A phenylalanine on the last helix of the HPr family phosphocarrier protein from Aquibacillus lies among alanines and leucines, in a greasy patch with a charged rim. The binder aimed at this surface is a 123-residue nanobody, numbered sequentially rather than by an antibody scheme. All structures and binding effects here are predictions from computer-built interfaces, not measurements.

The target: MYIKEIRVNRFLNAQDIAALTNLASKYVSDITLESKHYKINVKSMLGLLSLVLDKGTEVSIIAKGDDDREAMLAISAFLEEES

The starting nanobody: QVQLVESGGGLAKPGGSLRLSCVATGTLDRIIAMGWYRQAPGKDRELVAEIYSNGDLLYADSVKGRFTISRDDAKNAVYLQMSDLKSEDTAVYYCNIINVDYSGPLAGVYDYWGQGTRVTVSS

This is the structural model for those sequences.
């Protein structure tokens, strides 16, 4: 299991959320975004669309599964990429 | 249309070195990862090395300290320097690029794969 605290470094419109969901779906691991206010599965587009996930937001990424390290690196790279 | 062209494979002796190259042609707006996978006969494709857009690197345990991944953003190229080659490194090596595409029929993340380059390490 991998846990990483990151700061979102990009703006996320609906197309970005679709791209994040598609990226997460490449991996078999369970991937969760967590803050004080929410806990959302990254593979759920509807869940992600319900979030306010703005540039500067601090979140915990929790990855658990056989490819959890790869999943963690991919999701963190996506969210930390400047837009 | 995106095309990946691998080169640099071939025959090596144990302890030898090879350098694989992969160059992408076509439109790649937002590459988030570039990497190398390999597949030995009768086995599943496995990750060898990957470099992420944020600079993070990932190596399979079996190649750590022997292989080095690098990239050239101006050429949309990724390289794998293989050193201290062993017979278990014998496989077809595939280049992989993960790109985010907002302009296609659906917004999404797309994997692109090369046709593969064979590496043979003969004892």

Each candidate changes the nanobody and is compared with the working design, the best one so far.

Would Asp29Tyr + Leu57Ile + Gly104Arg hurt the binder's grip on the target? No, the predicted grip improves, and this becomes the working design. In CDR3, Arg104 makes a backbone hydrogen bond to the target's Gln15, where glycine had no steady contact. Nearby, Ala107 shifts from the target's Gln15 to Ala19, and Val100 loses its packing against Phe78. Neither Tyr29 nor Ile57 steadily touches the target. Replacing flexible glycine may settle the loop, but no change can be credited alone.

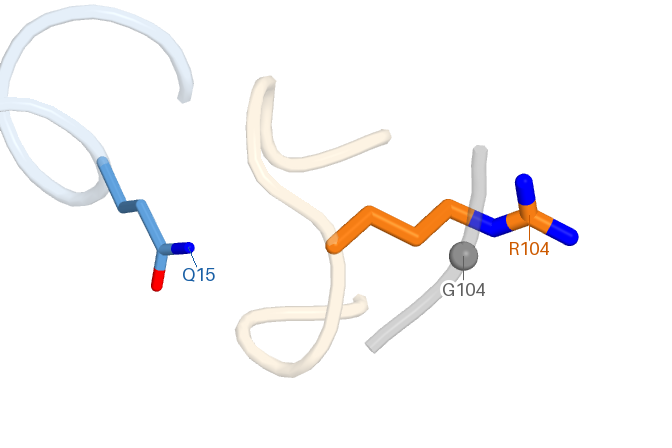
Gly104Arg beside Gln15, with the old side chain gray, the new one orange and target residues blue. Dashes in these pictures mark polar contacts in a single prediction; the discussion ignores those that don't recur across predictions.

Does Ser53Trp + Leu58Lys + Tyr102Asp make the binder stick better? No, predicted binding is far worse, with no reliable docked arrangement. Leu58 in CDR2 had rested on the target's Glu70 and Leu73, while Tyr102 in CDR3 had hydrogen-bonded to Arg10 and covered Asp16, Ala19 and Phe78. Aspartate may be repelled by Asp16, and tryptophan may crowd a spot where serine only grazed the target.

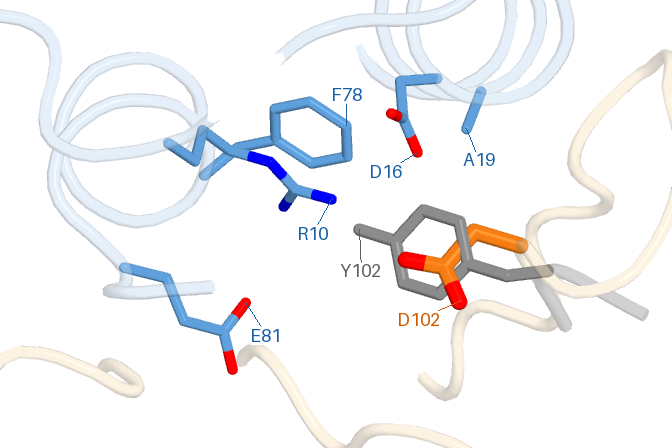
Tyr102Asp overlaid on the working design's pose, near target Arg10, Asp16, Ala19 and Phe78.

Does Asn54Leu + Gly108Tyr + Val109Glu lose affinity? Yes, the computed loss is large, and no convincing complex forms. Val109 in CDR3 had nestled against the target's Ala19, Asn22 and Leu23, a largely nonpolar spot where burying a charge is probably costly. Leucine at 54 also cannot keep asparagine's hydrogen bond to the target's Glu80, and Tyr108 adds bulk beside its Asn22.

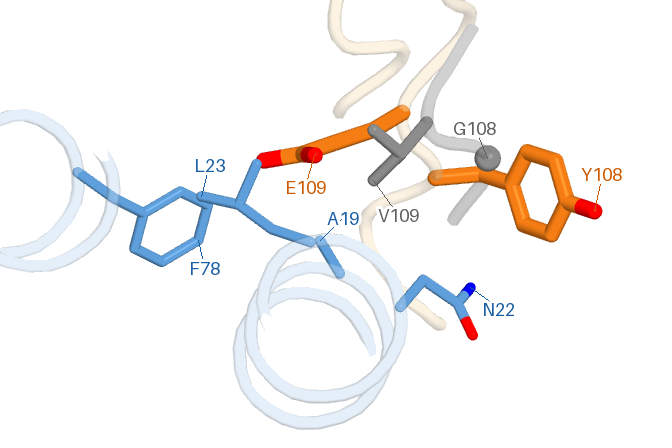
Val109Glu and Gly108Tyr overlaid on the working design's pose, near target Ala19, Asn22 and Leu23.

Val100Ala + Arg104Gly: keep or toss? Toss; modelled binding worsens sharply and the placement becomes uncertain. Val100 had only brushed the target's Ala19, and Arg104 had supplied the backbone bond to Gln15. Since the starting design docks with glycine at 104, shrinking residue 100 may matter, though these sparse contacts hardly explain so large a drop.

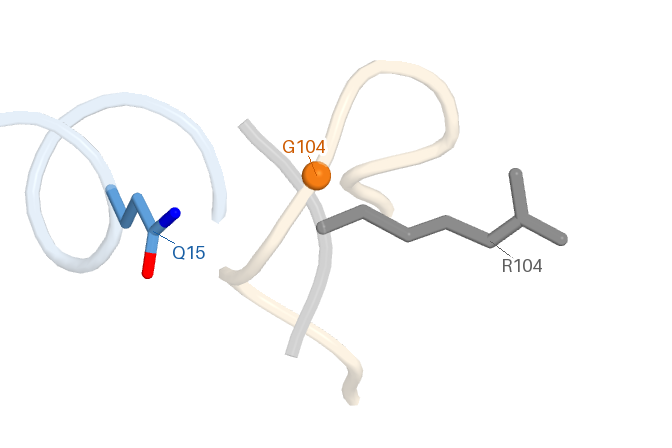
Arg104Gly overlaid on the working design's pose, beside target Gln15.

Would Arg30Tyr + Tyr52Val + Ser53Ile weaken the grip? Yes, severely in the prediction, which finds no dependable pose. Arg30 in CDR1 gives up a salt bridge to the target's Glu81. In CDR2, valine probably cannot span the target's Leu73 and Ala74 as the Tyr52 ring did, and branched Ile53 may fit poorly beside Ala77 and Glu81.

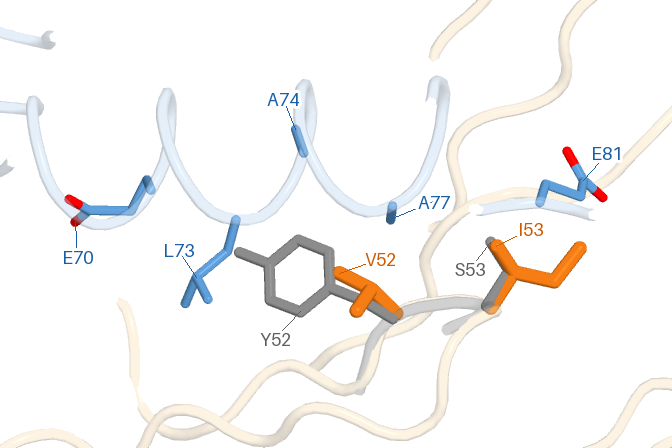
Tyr52Val and Ser53Ile overlaid on the working design's pose, near target Leu73, Ala74, Ala77 and Glu81.

Is Pro105Gln + Asp111Gln a stickier binder? No, it is predicted to bind much worse and finds no clear seat. Asp111 in CDR3 had formed a salt bridge with the target's Lys26, which neutral glutamine cannot reproduce. Pro105 only skimmed the target's Gln15, but its rigid ring may have helped shape the loop.

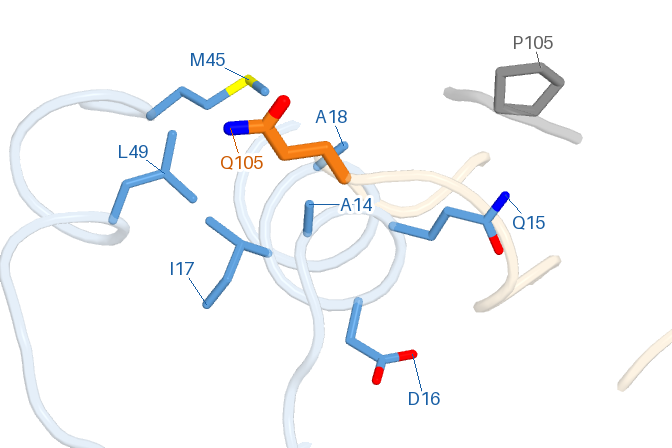
Pro105Gln overlaid on the working design's pose, near target Gln15, Asp16 and Ala18.

Does Tyr102Ser + Arg104Phe + Pro105Ile cost affinity? Yes, a great deal of predicted affinity is lost, along with any trustworthy pose. All three sit in the CDR3 stretch facing the target's Gln15 and Asp16. Serine removes the ring that reached Arg10 and Phe78, and replacing both Arg104 and Pro105 may reshape the backbone that bonded to Gln15.

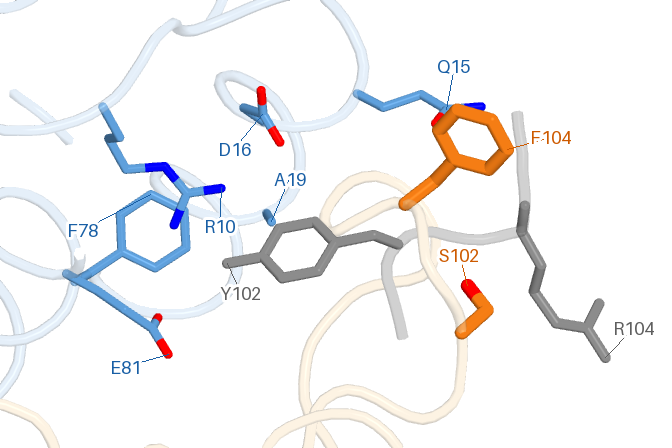
Tyr102Ser and Arg104Phe overlaid on the working design's pose, near target Arg10, Gln15, Asp16 and Phe78.

Arg30Tyr + Val100Ile: keep or toss? Keep; predicted binding improves, and both changes enter the working design. Ile100, one carbon larger than valine, packs against the target's Ala19 and Phe78, plausibly filling the greasy patch better. Tyr102 moves off Phe78 toward Gln15, and Leu106 meets the target's Ala18. Tyr30 still leans on the target's Glu81, giving up the salt bridge but also a like-charge approach to Arg10. Its tolerance here suggests that the earlier Arg30Tyr candidate suffered from its CDR2 changes.

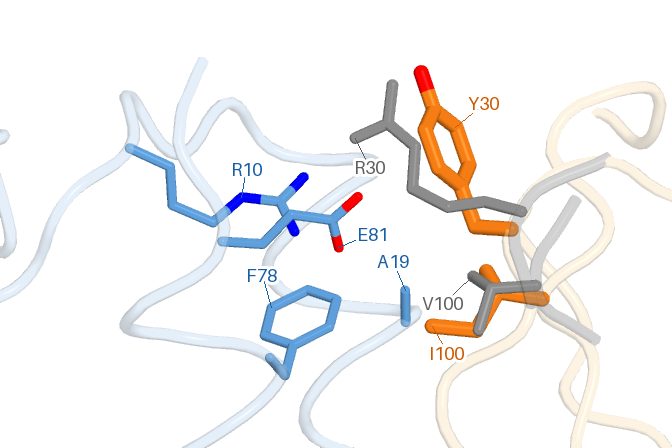
Arg30Tyr and Val100Ile with target Arg10, Ala19, Phe78 and Glu81.

Would Tyr52Gln + Asp56Gln + Leu106Pro loosen the binder's hold? Yes, the modelled hold is far weaker, and the nanobody docks differently. Tyr52 had covered the target's Leu73 and Ala74, and Asp56 had paired with its Lys4. Gln52 instead meets the target's Lys43 backbone and Met45, Gln56 bonds to Ser25, and Pro106 lacks leucine's contact with Ala18. These new bonds seem a poor substitute for the original CDR2 seat.

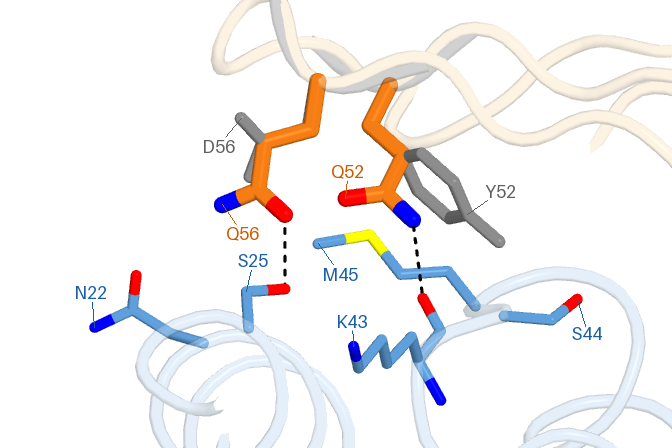
Tyr52Gln and Asp56Gln, with the earlier binder overlaid on the candidate's pose, near target Ser25, Lys43 and Met45.

Does Tyr30Ser + Asn54Phe + Ile100Tyr tighten binding? No, computed binding falls steeply, with no credible placement. Serine offers less surface to the target's Glu81, Phe54 cannot hydrogen-bond to Glu80 as asparagine did, and tyrosine may be too large for the space Ile100 filled between Ala19 and Phe78.

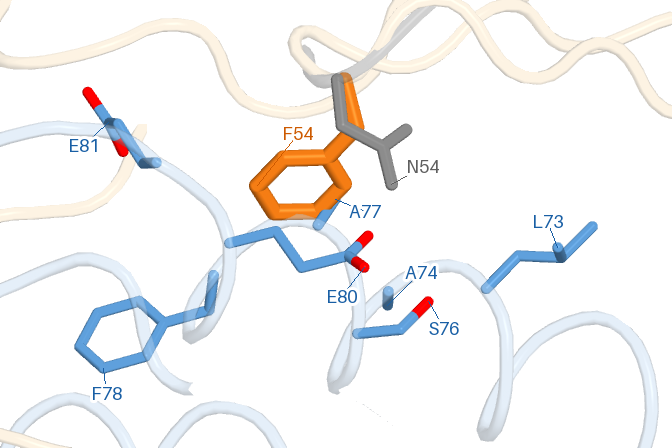
Asn54Phe overlaid on the working design's pose, near target Ala77, Glu80 and Glu81.

Does Tyr102Thr + Leu106Phe give up affinity? No, predicted affinity is about the same, so the working design stands. Thr102 drops tyrosine's packing and its hydrogen bonds to the target's Arg10 and Asp16, yet retains the backbone bond to Gln15. Phe106 leaves the target's Ala18 and only grazes Asn22 and Met45. With Ile100 present, the ring at 102 appears dispensable.

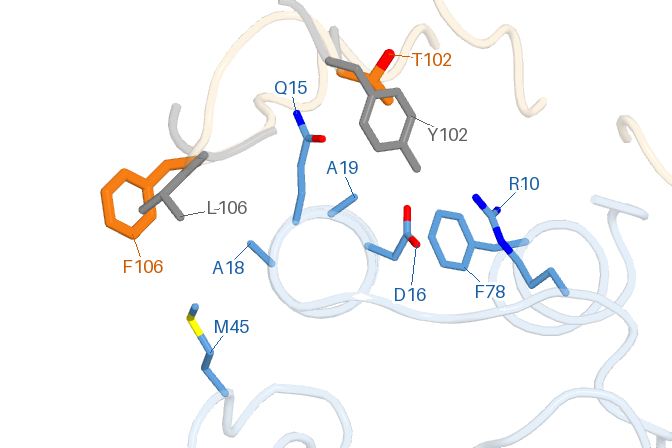
Tyr102Thr and Leu106Phe near target Arg10, Gln15, Asp16, Ala18 and Met45.

Ser53Gln + Asp56Asn + Tyr102Phe: keep or toss? Either, since predicted binding hardly moves; the changes are not carried forward. Gln53 stays peripheral. Asn56 still touches the target's Leu73 and loses both the attraction to Lys4 and the like-charge approach to Glu80, which may cancel. Phe102 trades the hydrogen bonds to the target's Arg10 and Asp16 for contact with Phe78, keeping the Gln15 backbone bond.

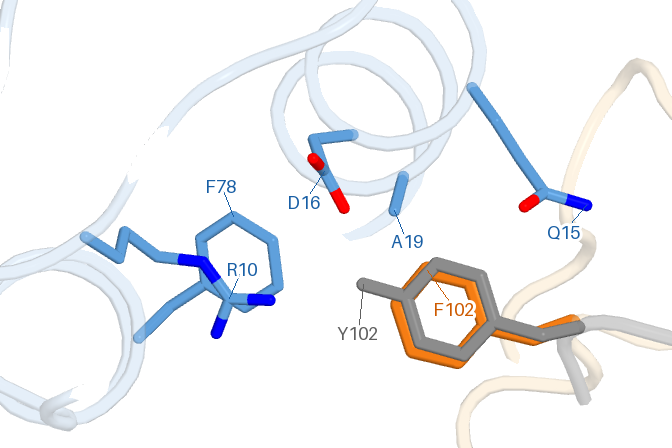
Tyr102Phe near target Arg10, Gln15, Asp16, Ala19 and Phe78.

Would Tyr102Gln + Asp111Glu hurt the grip? No, predicted binding holds steady, and the working design stays as it is. Gln102 keeps the bonds to the target's Gln15 and Asp16 and still touches Ala19. The longer Glu111 preserves the salt bridge to the target's Lys26, suggesting that charge matters more than length there.

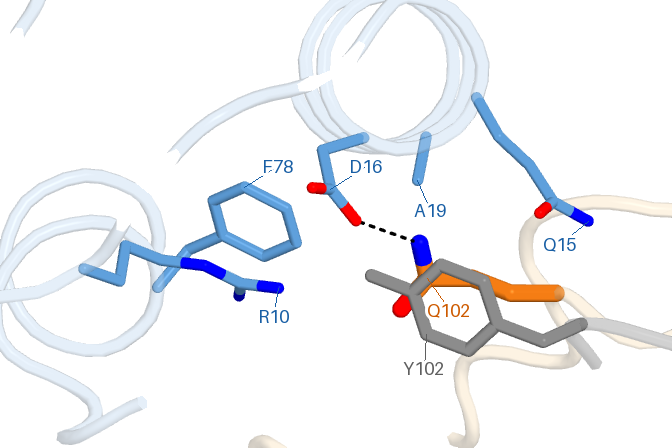
Tyr102Gln near target Gln15, Asp16 and Ala19.

Does Ile32Arg + Ile100Val + Tyr102Trp help the binder stick? No, modelled binding is far poorer, and no pose is dependable. Ile32 in CDR1 had packed against the target's Ala74 and Phe78, where a long, charged arginine probably fits badly. Valine at 100 has docked before but reaches less far toward Phe78, and Trp102 may crowd the loop.

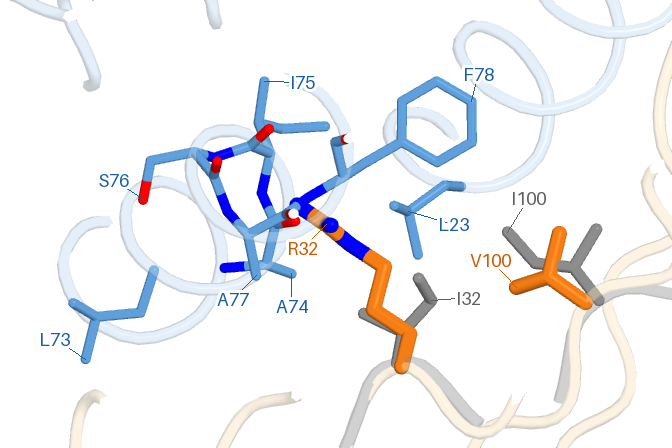
Ile32Arg and Ile100Val overlaid on the working design's pose, near target Leu23, Ala74 and Phe78.

Does Tyr30His + Glu50Leu + Gly108Glu lose affinity? No, it gains predicted affinity and becomes the working design. His30 keeps the packing on the target's Glu81 and adds a hydrogen bond to it. Leu50 and Glu108 only brush the target's Glu70 and Asn22, respectively. Removing the acid at 50 may nonetheless let Glu70 come closer: the binder's Tyr37 now bonds to that residue, and Tyr52 to its backbone. Ser53 also packs against Glu81. The individual contributions remain unresolved.

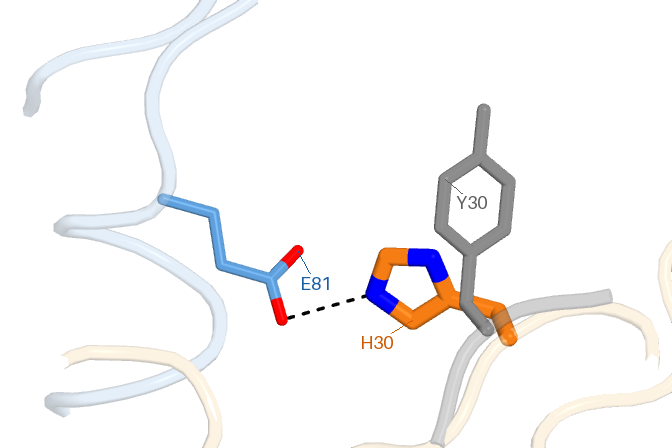
Tyr30His beside target Glu81.

His30Lys + Ile32Leu + Tyr52Asn: keep or toss? Toss; computed binding deteriorates greatly, leaving no reliable complex. Lysine could still pair with the target's Glu81, but leucine alters the shape that Ile32 fitted against Leu23, Ala77 and Phe78. Small, polar Asn52 probably cannot replace tyrosine's coverage of the target's Leu73, Ala74 and Ala77.

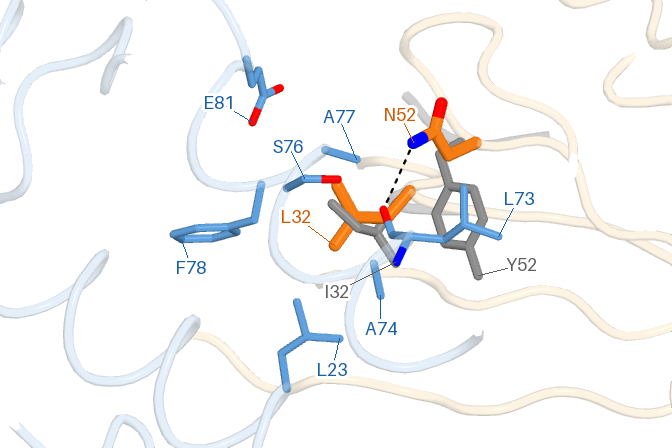
Ile32Leu and Tyr52Asn near target Leu23, Leu73, Ala74, Ala77 and Phe78.

Would Tyr52Phe + Ser53Pro + Leu106Tyr weaken the grip? Yes, the predicted weakening is large. Phe52 keeps tyrosine's packing but loses the hydrogen bond to the target's Glu70 backbone. Pro53 loses serine's bond to Glu81, and His30 stops packing there. Tyr106 gains a backbone bond to the target's Asn22, apparently too little compensation. The hydroxyls at 52 and 53 may both matter, although proline could also strain CDR2.

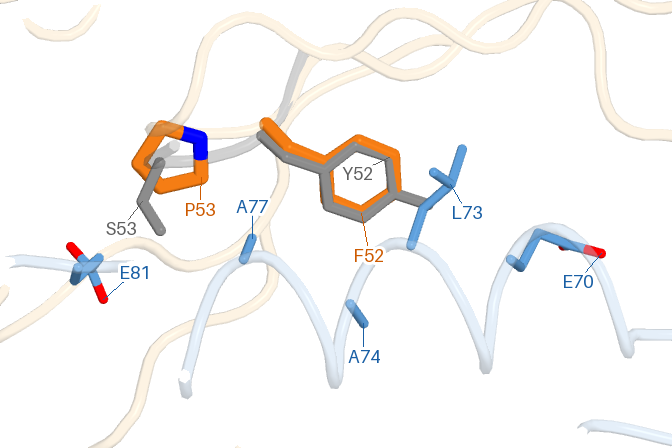
Tyr52Phe and Ser53Pro near target Glu70, Leu73, Ala77 and Glu81.

The best design overall carries Asp29Tyr + Arg30His + Glu50Leu + Leu57Ile + Val100Ile + Gly104Arg + Gly108Glu. It is predicted to bind far better than the start, with a confidently modelled interface.

Its sequence: QVQLVESGGGLAKPGGSLRLSCVATGTLYHIIAMGWYRQAPGKDRELVALIYSNGDILYADSVKGRFTISRDDAKNAVYLQMSDLKSEDTAVYYCNIINIDYSRPLAEVYDYWGQGTRVTVSS

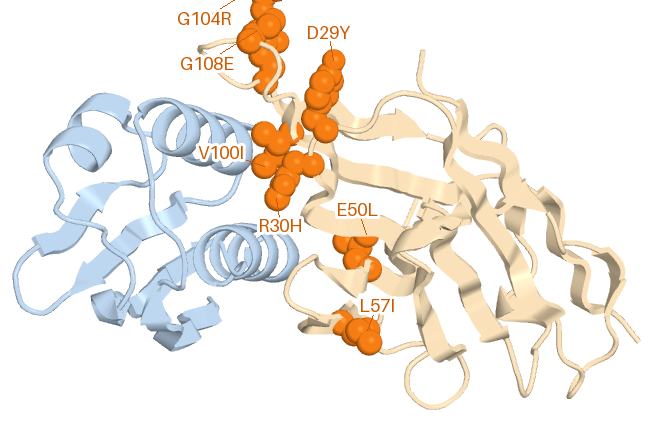
The final complex, with the target pale blue, the binder pale orange and side chains that differ from the start as orange spheres.

The predictions favor a binder that covers the target's Ala19, Leu23, Leu73, Ala74, Ala77 and Phe78 with well-fitted nonpolar side chains: isoleucine at binder positions 32 and 100, leucine at 58, valine at 109 and tyrosine at 52. Every candidate replacing Tyr52 fares far worse, though always with other changes alongside.

Around that patch, they favor polar partners: the binder's His30 and Ser53 for the target's Glu81, Asn54 for Glu80, Tyr37 and Tyr52 for Glu70, an acid at 111 for Lys26, and CDR3 backbone bonds to Gln15 and Asn22. Position 102 accepts tyrosine, phenylalanine, threonine or glutamine. Judging from these combined changes, the things to avoid are charges on the greasy patch, a much smaller or larger residue at 100, replacement of Pro105, and loss of the CDR2 hydrogen bonds.